Target, a GIY-YIG nuclease family protein from an unclassified Sphingobium: MTDIPIAPDGEPVVYFIGWCGQDVKIGFTRHLAARLTELIKRTGCPQKLLASTPGSFASERSYHARFADDRKHGEWFNWSAGIEAEIARLNGEAAHG

Starting design, a 91-residue minibinder: GPMKKAKKKAKAIKKALVKKAPKSERKDVSEAMTKLIKAAKKNPKDAKKIGAVLKKYKGSERYSKISPIMWDNIGEALSNTVNAFLAALAQ

Here is the predicted structure of the unmutated complex.
Amino acid sequence: MTDIPIAPDGEPVVYFIGWCGQDVKIGFTRHLAARLTELIKRTGCPQKLLASTPGSFASERSYHARFADDRKHGEWFNWSAGIEAEIARLNGEAAHG
Amino acid sequence: GPMKKAKKKAKAIKKALVKKAPKSERKDVSEAMTKLIKAAKKNPKDAKKIGAVLKKYKGSERYSKISPIMWDNIGEALSNTVNAFLAALAQ
């Protein structure tokens, strides 16, 4: 079982959060642990950190543009092959970044 | 037209955000979001500039009472606001 490390508080990251077979949220935070807790409370679902990467508001916007066709609503996207591949790449499962 | 619709959507996003904020933060959240909507409207394609404005306000003493959770919610609202303006530009 591989747990993805939670970035230290204050570190700016773009995150992918979701759970098995459901929507994926692509967002930006400097408070990843608190954000994950808040999303579990907000949705009532056992949301999990799927990937995170250092970034900025602009980095998050770039992902939103790249995956625009997968958007469900707001910052939530349908689970797509493209998003799945990017999550794998960020976790070191792809040959390059 | 499309821009008037996008402005209405931005105001609705702000109203929903403020309603969810703790009462002690609502005035500051409303003010910060108004300024961020102006930045997003001016240059909706310039994500780096919009992000810089967000970072400036988050780091400011004026808005220091806004909690980290509310700043994340403001950022989400801002991202959705940018989407609305970009959609208007695309029409």

The site was rich in basic side chains, including target Lys25, Arg30, Arg35, Arg42 and Arg61, with an aromatic surface at Phe57 and acidic groups at Glu60 and Glu75. The binder approached it with its third and fourth helices, the fourth supplying most of the polar contacts. All structures and effects on binding described here were computed, not measured. Each design was made from, and compared with, the best sequence so far, called the parent sequence.

## Design 1: Glu76Tyr

The substitution Glu76Tyr sharply reduced predicted binding. In the parent sequence, this helix 4 glutamate formed salt bridges with target Lys25, Arg35 and Arg42. With tyrosine, the binder could not be placed reliably on the target. A bulky, neutral ring was probably a poor replacement for a carboxylate among these positive charges.

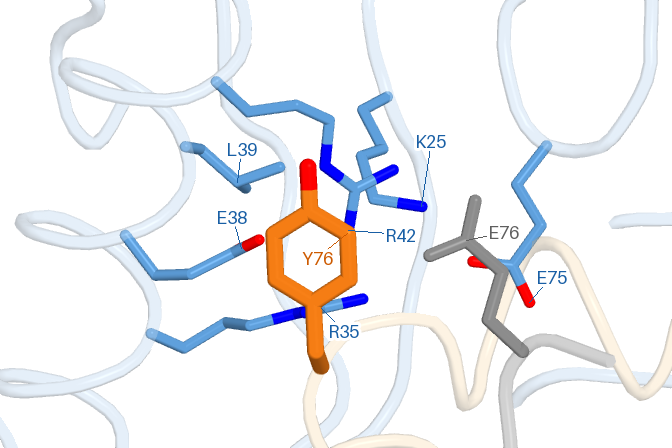
Glu76Tyr overlaid on the parent pose near target Lys25, Arg35 and Arg42, with the old side chain gray, the new one orange and target residues blue. Dashes in these pictures mark polar contacts in a single prediction; some don't hold up in repeat predictions, and the text doesn't count them.

## Design 2: Pro68Gly and Ser79Met

Predicted binding fell steeply with Pro68Gly and Ser79Met, both in helix 4. Pro68 had rested against target His31, while Ser79 lay against Phe57 and hydrogen-bonded to Glu60 and Arg61. No dependable complex emerged. Glycine loosens a backbone and methionine lacks serine's hydroxyl, so either could have been responsible.

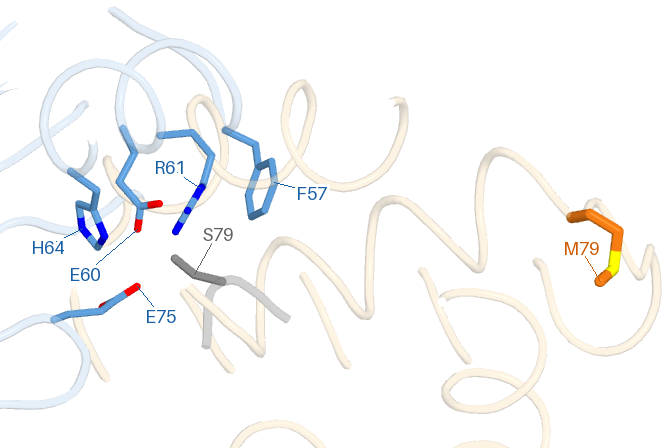
Ser79Met superimposed on the parent pose, with target Phe57, Glu60 and Arg61.

## Design 3: Glu25Gln and Leu86Met

Together, Glu25Gln and Leu86Met improved predicted binding. Binder position 25, in helix 2, made no lasting target contact in either form, and Met86 in helix 4 only grazed target Arg61, as leucine had. Elsewhere, binder Ser79 gained a hydrogen bond to target Glu75, and Asn83 gained bonds to target His64 and the Gly74 backbone, although Asp72 lost its packing against target Arg35. The benefit appeared indirect and could not be assigned to either substitution. Both were carried forward.

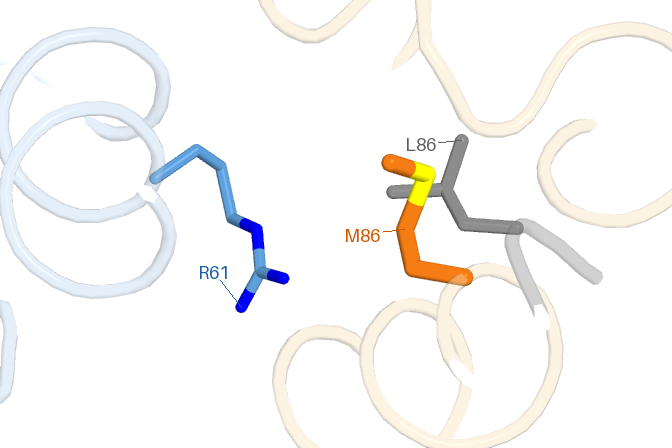
Leu86Met beside target Arg61.

## Design 4: Pro68Gln and Asp72Glu

Pro68Gln with Asp72Glu greatly reduced predicted binding, leaving no credible binding mode. Pro68 had only brushed target His31, but Asp72, also in helix 4, hydrogen-bonded to target Thr29, lay against His31 and formed a salt bridge with Arg35. Glutamate keeps the charge but carries it farther out, which may have spoiled a close fit. Losing the proline may also have mattered.

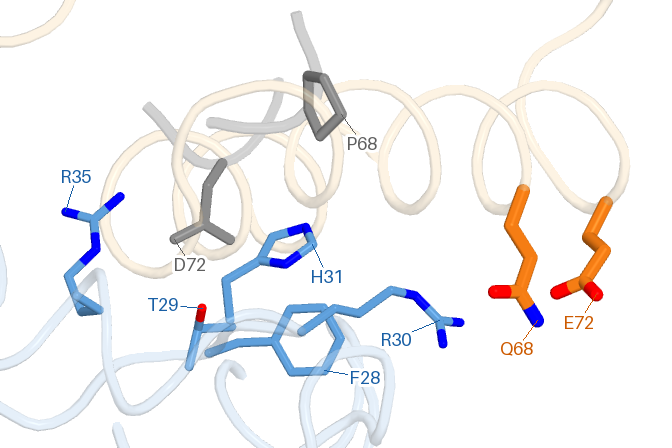
Asp72Glu and Pro68Gln laid over the parent pose, near target Thr29, His31 and Arg35.

## Design 5: Asn73Gln and Gly75Ser

The helix 4 pair Asn73Gln and Gly75Ser left predicted binding essentially unchanged. Asn73's hydrogen bond to target Arg35 gave way to glancing contacts with Arg35, Glu38 and Arg42. Ser75 skimmed target Phe28 as well as Phe57, which glycine had already brushed. The hydrogen bond seemed dispensable, unless the serine compensated for it. The parent sequence was retained.

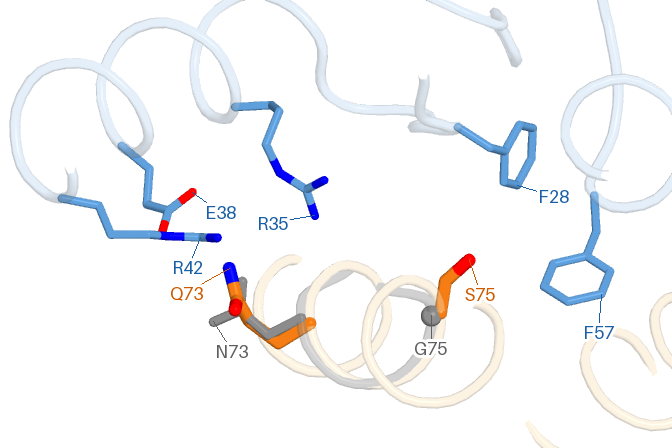
Asn73Gln and Gly75Ser with target Phe28, Arg35, Glu38, Arg42 and Phe57.

## Design 6: Ala47Gly

Ala47Gly alone caused a large reduction in predicted binding. The alanine, in helix 3, had nestled against target Ala58 and Arg61, and without it the position of the binder became uncertain. Glycine removes the methyl group and is less favorable in a helix, so both packing and local stability may have suffered.

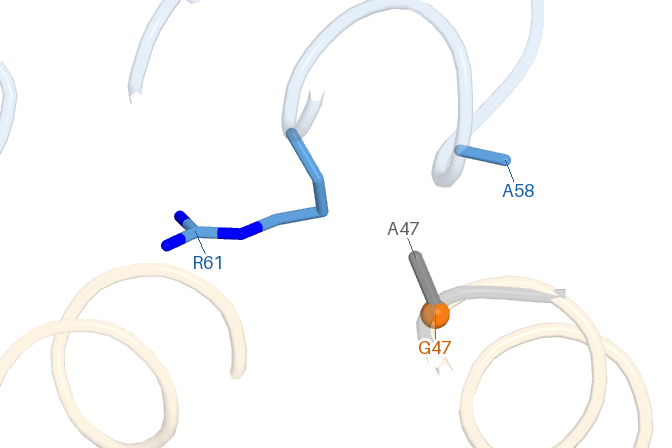
Ala47Gly set on the parent pose beside target Ala58 and Arg61.

## Design 7: Asn80Thr and Asn83Tyr

With Asn80Thr and Asn83Tyr, predicted binding was strongly reduced. In helix 4, Asn80 had touched target Gly74 and hydrogen-bonded to the Glu75 backbone, while Asn83 bonded to target Arg61, His64, Arg71 and the Gly74 backbone. The variant yielded no trustworthy complex. An asparagine amide both donates and accepts hydrogen bonds at short reach, a geometry that neither replacement was likely to reproduce.

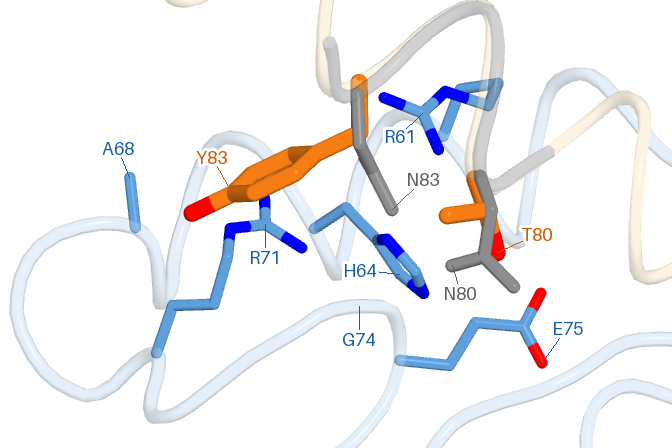
Asn83Tyr and Asn80Thr overlaid on the parent pose, with target Arg61, His64, Arg71, Gly74 and Glu75.

## Design 8: Ala47Leu and Asn80Ala

Combining Ala47Leu and Asn80Ala also reduced predicted binding severely, and the binder found no well-defined position. Leucine may have been too large for the space alanine occupied against target Ala58 and Arg61. Meanwhile, alanine at position 80 could not supply the side-chain hydrogen bond to the target's Glu75 backbone. The two effects could not be separated.

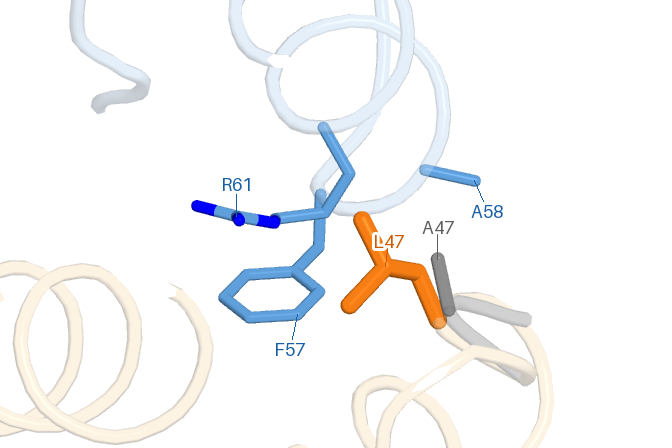
Ala47Leu superimposed on the parent pose near target Phe57, Ala58 and Arg61.

## Design 9: Leu54Ile

Predicted binding was reduced by Leu54Ile in helix 3. Leucine had made no consistent target contact, whereas isoleucine leaned on target Phe57, as did binder Ser79. However, binder Leu78 lost its contact with that ring, and Asn83 lost its hydrogen bonds to target His64 and Arg71. The new packing apparently came at the expense of interactions along helix 4.

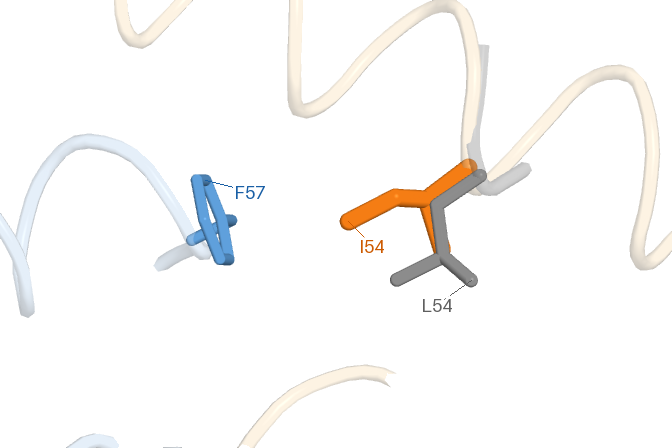
Leu54Ile next to target Phe57.

## Design 10: Lys48Gln and Val82Tyr

A large drop in predicted binding followed Lys48Gln and Val82Tyr. Position 48 in helix 3 still grazed target Ala58, and position 82 in helix 4 still lay against target Arg61. Binder Asp72 shifted its packing from target Thr29 to Arg35, and Asn83 lost its bond to target His64. The larger tyrosine may have nudged helix 4, although these modest changes hardly explained the size of the loss.

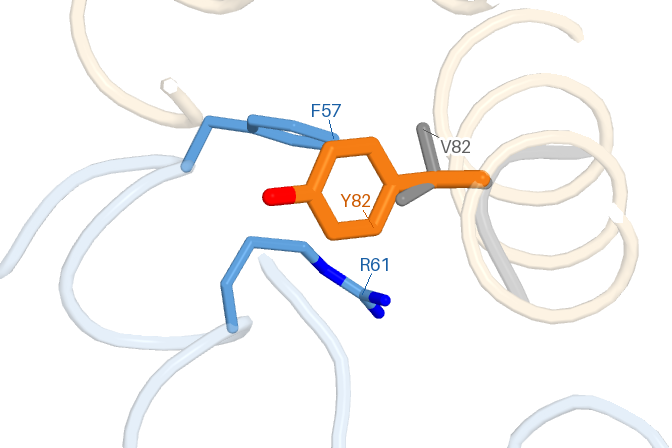
Val82Tyr with target Phe57 and Arg61.

## Design 11: Lys58Asn and Asn73Tyr

Lys58Asn and Asn73Tyr reduced predicted binding. Asparagine at position 58 in helix 3 removed a positive charge close to target Arg30, which should have eased repulsion. Tyr73, however, hydrogen-bonded to target Glu38 instead of Arg35, and binder Glu76 lost its salt bridge with target Arg42. Disturbance of that charged cluster by the ring was a plausible cause.

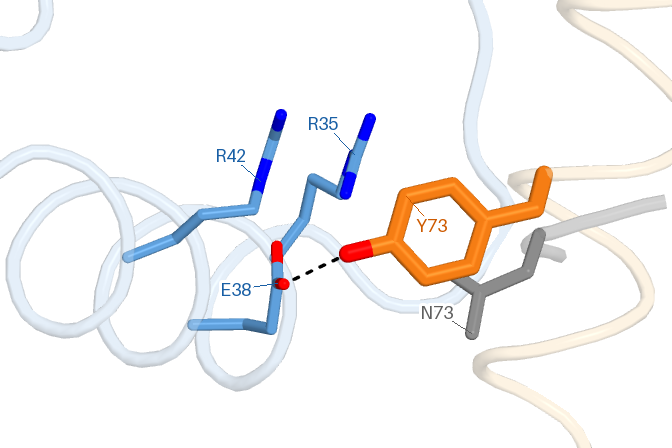
Asn73Tyr among target Arg35, Glu38 and Arg42.

## Design 12: Ile69Val and Glu76Asp

Shortening two helix 4 side chains, through Ile69Val and Glu76Asp, reduced predicted binding. Valine lost isoleucine's contact with target His31. Asp76 kept the salt bridges to target Lys25 and Arg35 but no longer reached Arg42, and it lay near the like charge of Glu60 as well as Glu75. Binder Ser79 and Asn83 lost their bonds to target Glu75 and His64, respectively. Reach probably mattered at position 76 along with charge, though valine may have contributed.

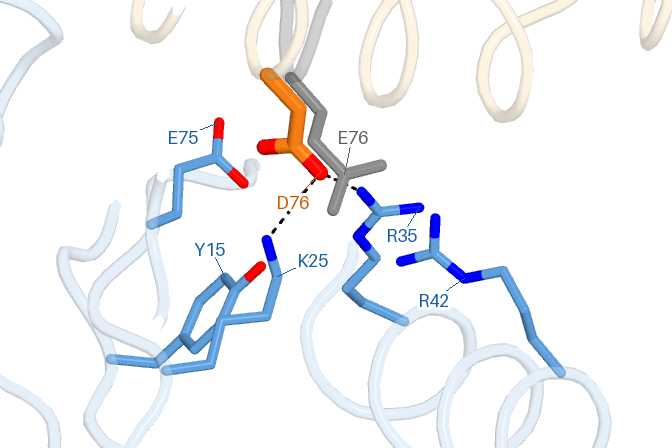
Glu76Asp with target Lys25, Arg35, Arg42 and Glu75.

## Design 13: Glu76Lys and Asn83Ser

Predicted binding was much reduced by Glu76Lys with Asn83Ser, and no reliable complex was obtained. Lysine put a positive charge where glutamate had paired with target Lys25, Arg35 and Arg42. Serine was probably too short to span the partners of Asn83, including target Arg61, His64 and Arg71. Either substitution might have been enough.

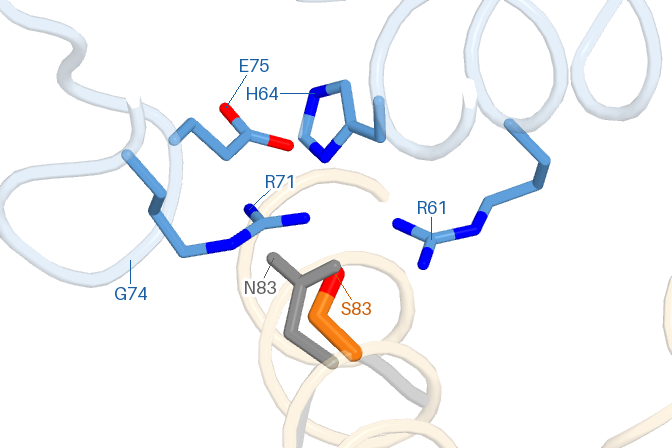
Asn83Ser laid over the parent pose, with target Arg61, His64, Arg71 and Gly74.

## Design 14: Asp72Asn

The single substitution Asp72Asn reduced predicted binding heavily and left the binder without a convincing placement. Asparagine has nearly the shape of aspartate and might still hydrogen-bond to target Thr29, but it cannot form the salt bridge with Arg35. This suggested that the negative charge itself was important here.

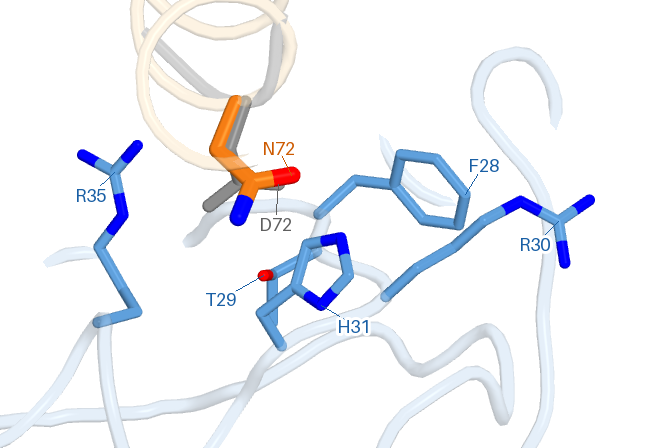
Asp72Asn set on the parent pose near target Thr29, His31 and Arg35.

## Design 15: Lys58Glu and Ile69Lys

Introducing Lys58Glu and Ile69Lys improved predicted binding. At position 58, a like-charge encounter with target Arg30 became a salt bridge. Lys69 gave up isoleucine's packing against target His31 and made no persistent contact of its own. Turning repulsion into attraction was the likelier source of the gain, although it was not tested alone. Both substitutions entered the parent sequence.

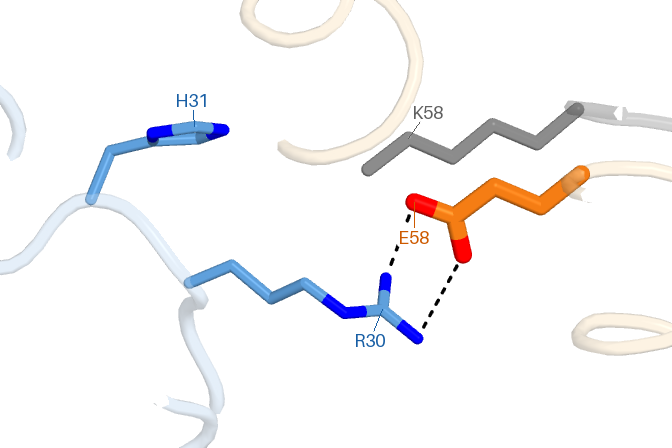
Lys58Glu beside target Arg30 and His31.

## Design 16: Leu54Ile

On this new parent sequence, Leu54Ile left predicted binding about unchanged. Leucine had faintly touched target Phe57, and isoleucine made no stable contact. The losses along helix 4 seen in design 9 did not recur, suggesting that the effect depended on the surrounding sequence. Leucine was kept.

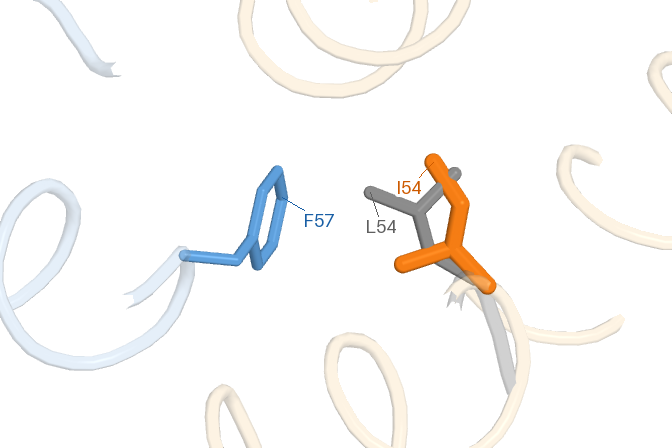
Leu54Ile in the updated parent sequence, near target Phe57.

## Design 17: Gly51Glu

Predicted binding improved with Gly51Glu in helix 3. Glycine had scarcely reached target Phe57. Glutamate hydrogen-bonded to target Ser56 and the Phe57 backbone and settled against Phe57 and Ala58. It appeared to fill unused space, with its aliphatic stem providing packing and its carboxylate accepting hydrogen bonds. The substitution was carried forward.

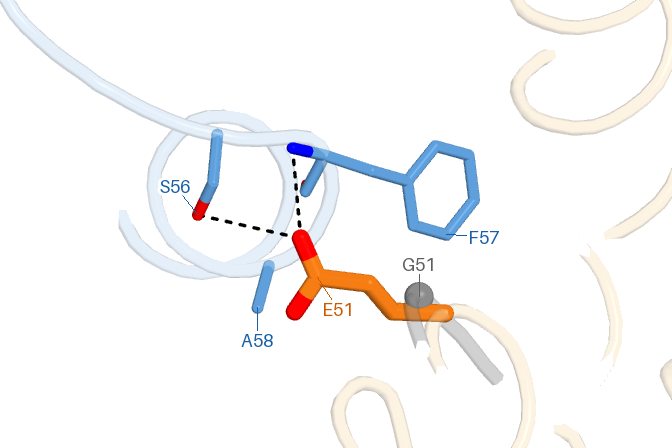
Gly51Glu with target Ser56, Phe57 and Ala58.

## Design 18: Asp72Gln and Leu78Tyr

Asp72Gln and Leu78Tyr greatly reduced predicted binding. Gln72 still hydrogen-bonded to target Thr29 and exchanged a bond to the Arg30 backbone for one to the Phe28 backbone, but it lost the salt bridge with Arg35 and the contact with His31. Tyr78, in helix 4, lay against target Phe57 as leucine had. The result agreed with the need for charge inferred from Asp72Asn, though tyrosine could have added to the loss.

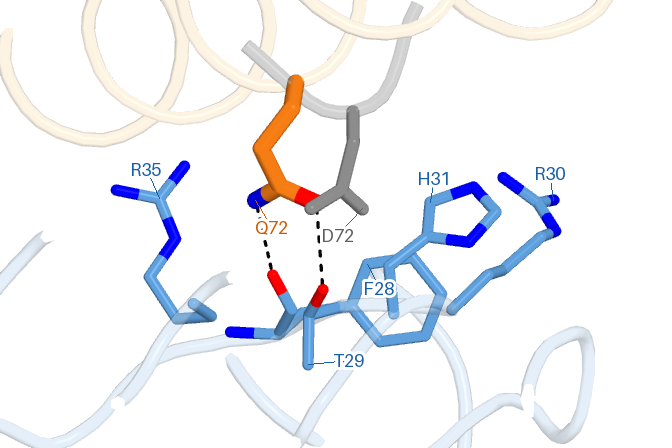
Asp72Gln with target Phe28, Thr29, Arg30, His31 and Arg35.

## Design 19: Val82Ile and Asn83Asp

Val82Ile together with Asn83Asp produced a steep reduction in predicted binding. Ile82 contacted target Phe57 as well as Arg61, while binder Ile50 lost its contact with that ring. Asp83 formed salt bridges with target Arg61 and Arg71, but the hydrogen bonds to His64 and the Gly74 backbone disappeared. Aspartate cannot donate a hydrogen bond to a backbone carbonyl, so this polar pocket may have suited an amide better than a charge. Crowding by isoleucine was also possible.

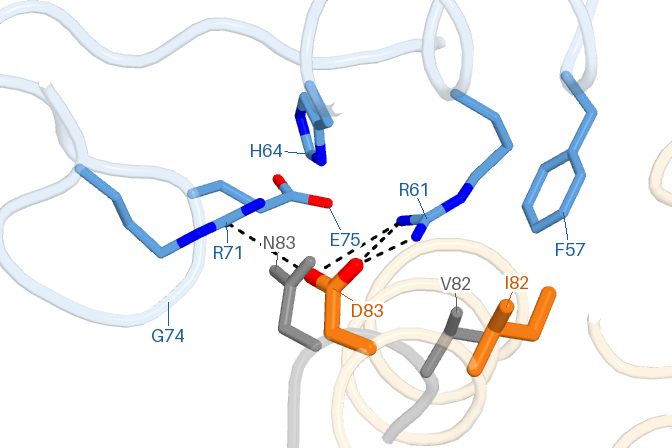
Asn83Asp and Val82Ile with target Phe57, Arg61, His64, Arg71 and Gly74.

## The final design

The best sequence overall was design 17, which carried Glu25Gln, Gly51Glu, Lys58Glu, Ile69Lys and Leu86Met. Its predicted binding was greatly improved over the starting design, and its interface was modelled with confidence.

Final sequence: GPMKKAKKKAKAIKKALVKKAPKSQRKDVSEAMTKLIKAAKKNPKDAKKIEAVLKKYEGSERYSKISPKMWDNIGEALSNTVNAFMAALAQ

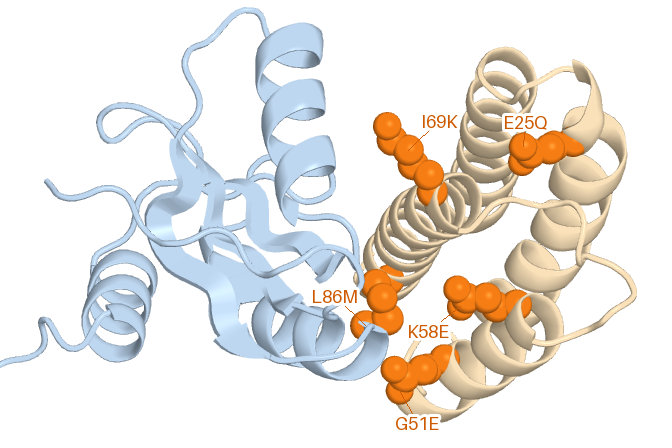
The final complex, with the target pale blue, the binder pale orange and side chains that differ from the start shown as orange spheres.

## What the target wanted

The predictions favored precisely placed acids on helix 4: a short Asp72 for target Thr29 and Arg35, and a longer Glu76 for target Lys25, Arg35 and Arg42. Farther along, they favored compact polar side chains, with Ser79 bonding to target Glu60, Arg61 and Glu75, Asn80 to the Glu75 backbone, and Asn83 to Arg61, His64, Arg71 and Gly74. These last preferences rested on paired substitutions.

Around target Phe57, Ala58 and Arg61, the favored surface combined a small Ala47 with the nonpolar Ile50, Leu78 and Val82, while Glu51 added both packing and hydrogen bonds. Glutamate also seemed preferable to lysine at binder position 58, although its salt bridge with target Arg30 was not among the final model's contacts.

The changes to avoid, by these predictions, were neutralizing or resizing the acids at 72 and 76, replacing Ala47 or the asparagines at 80 and 83, and introducing tyrosine along the binding face of helix 4. Even on this basic site, new salt bridges did not guarantee better predicted binding when they displaced well-matched hydrogen bonds.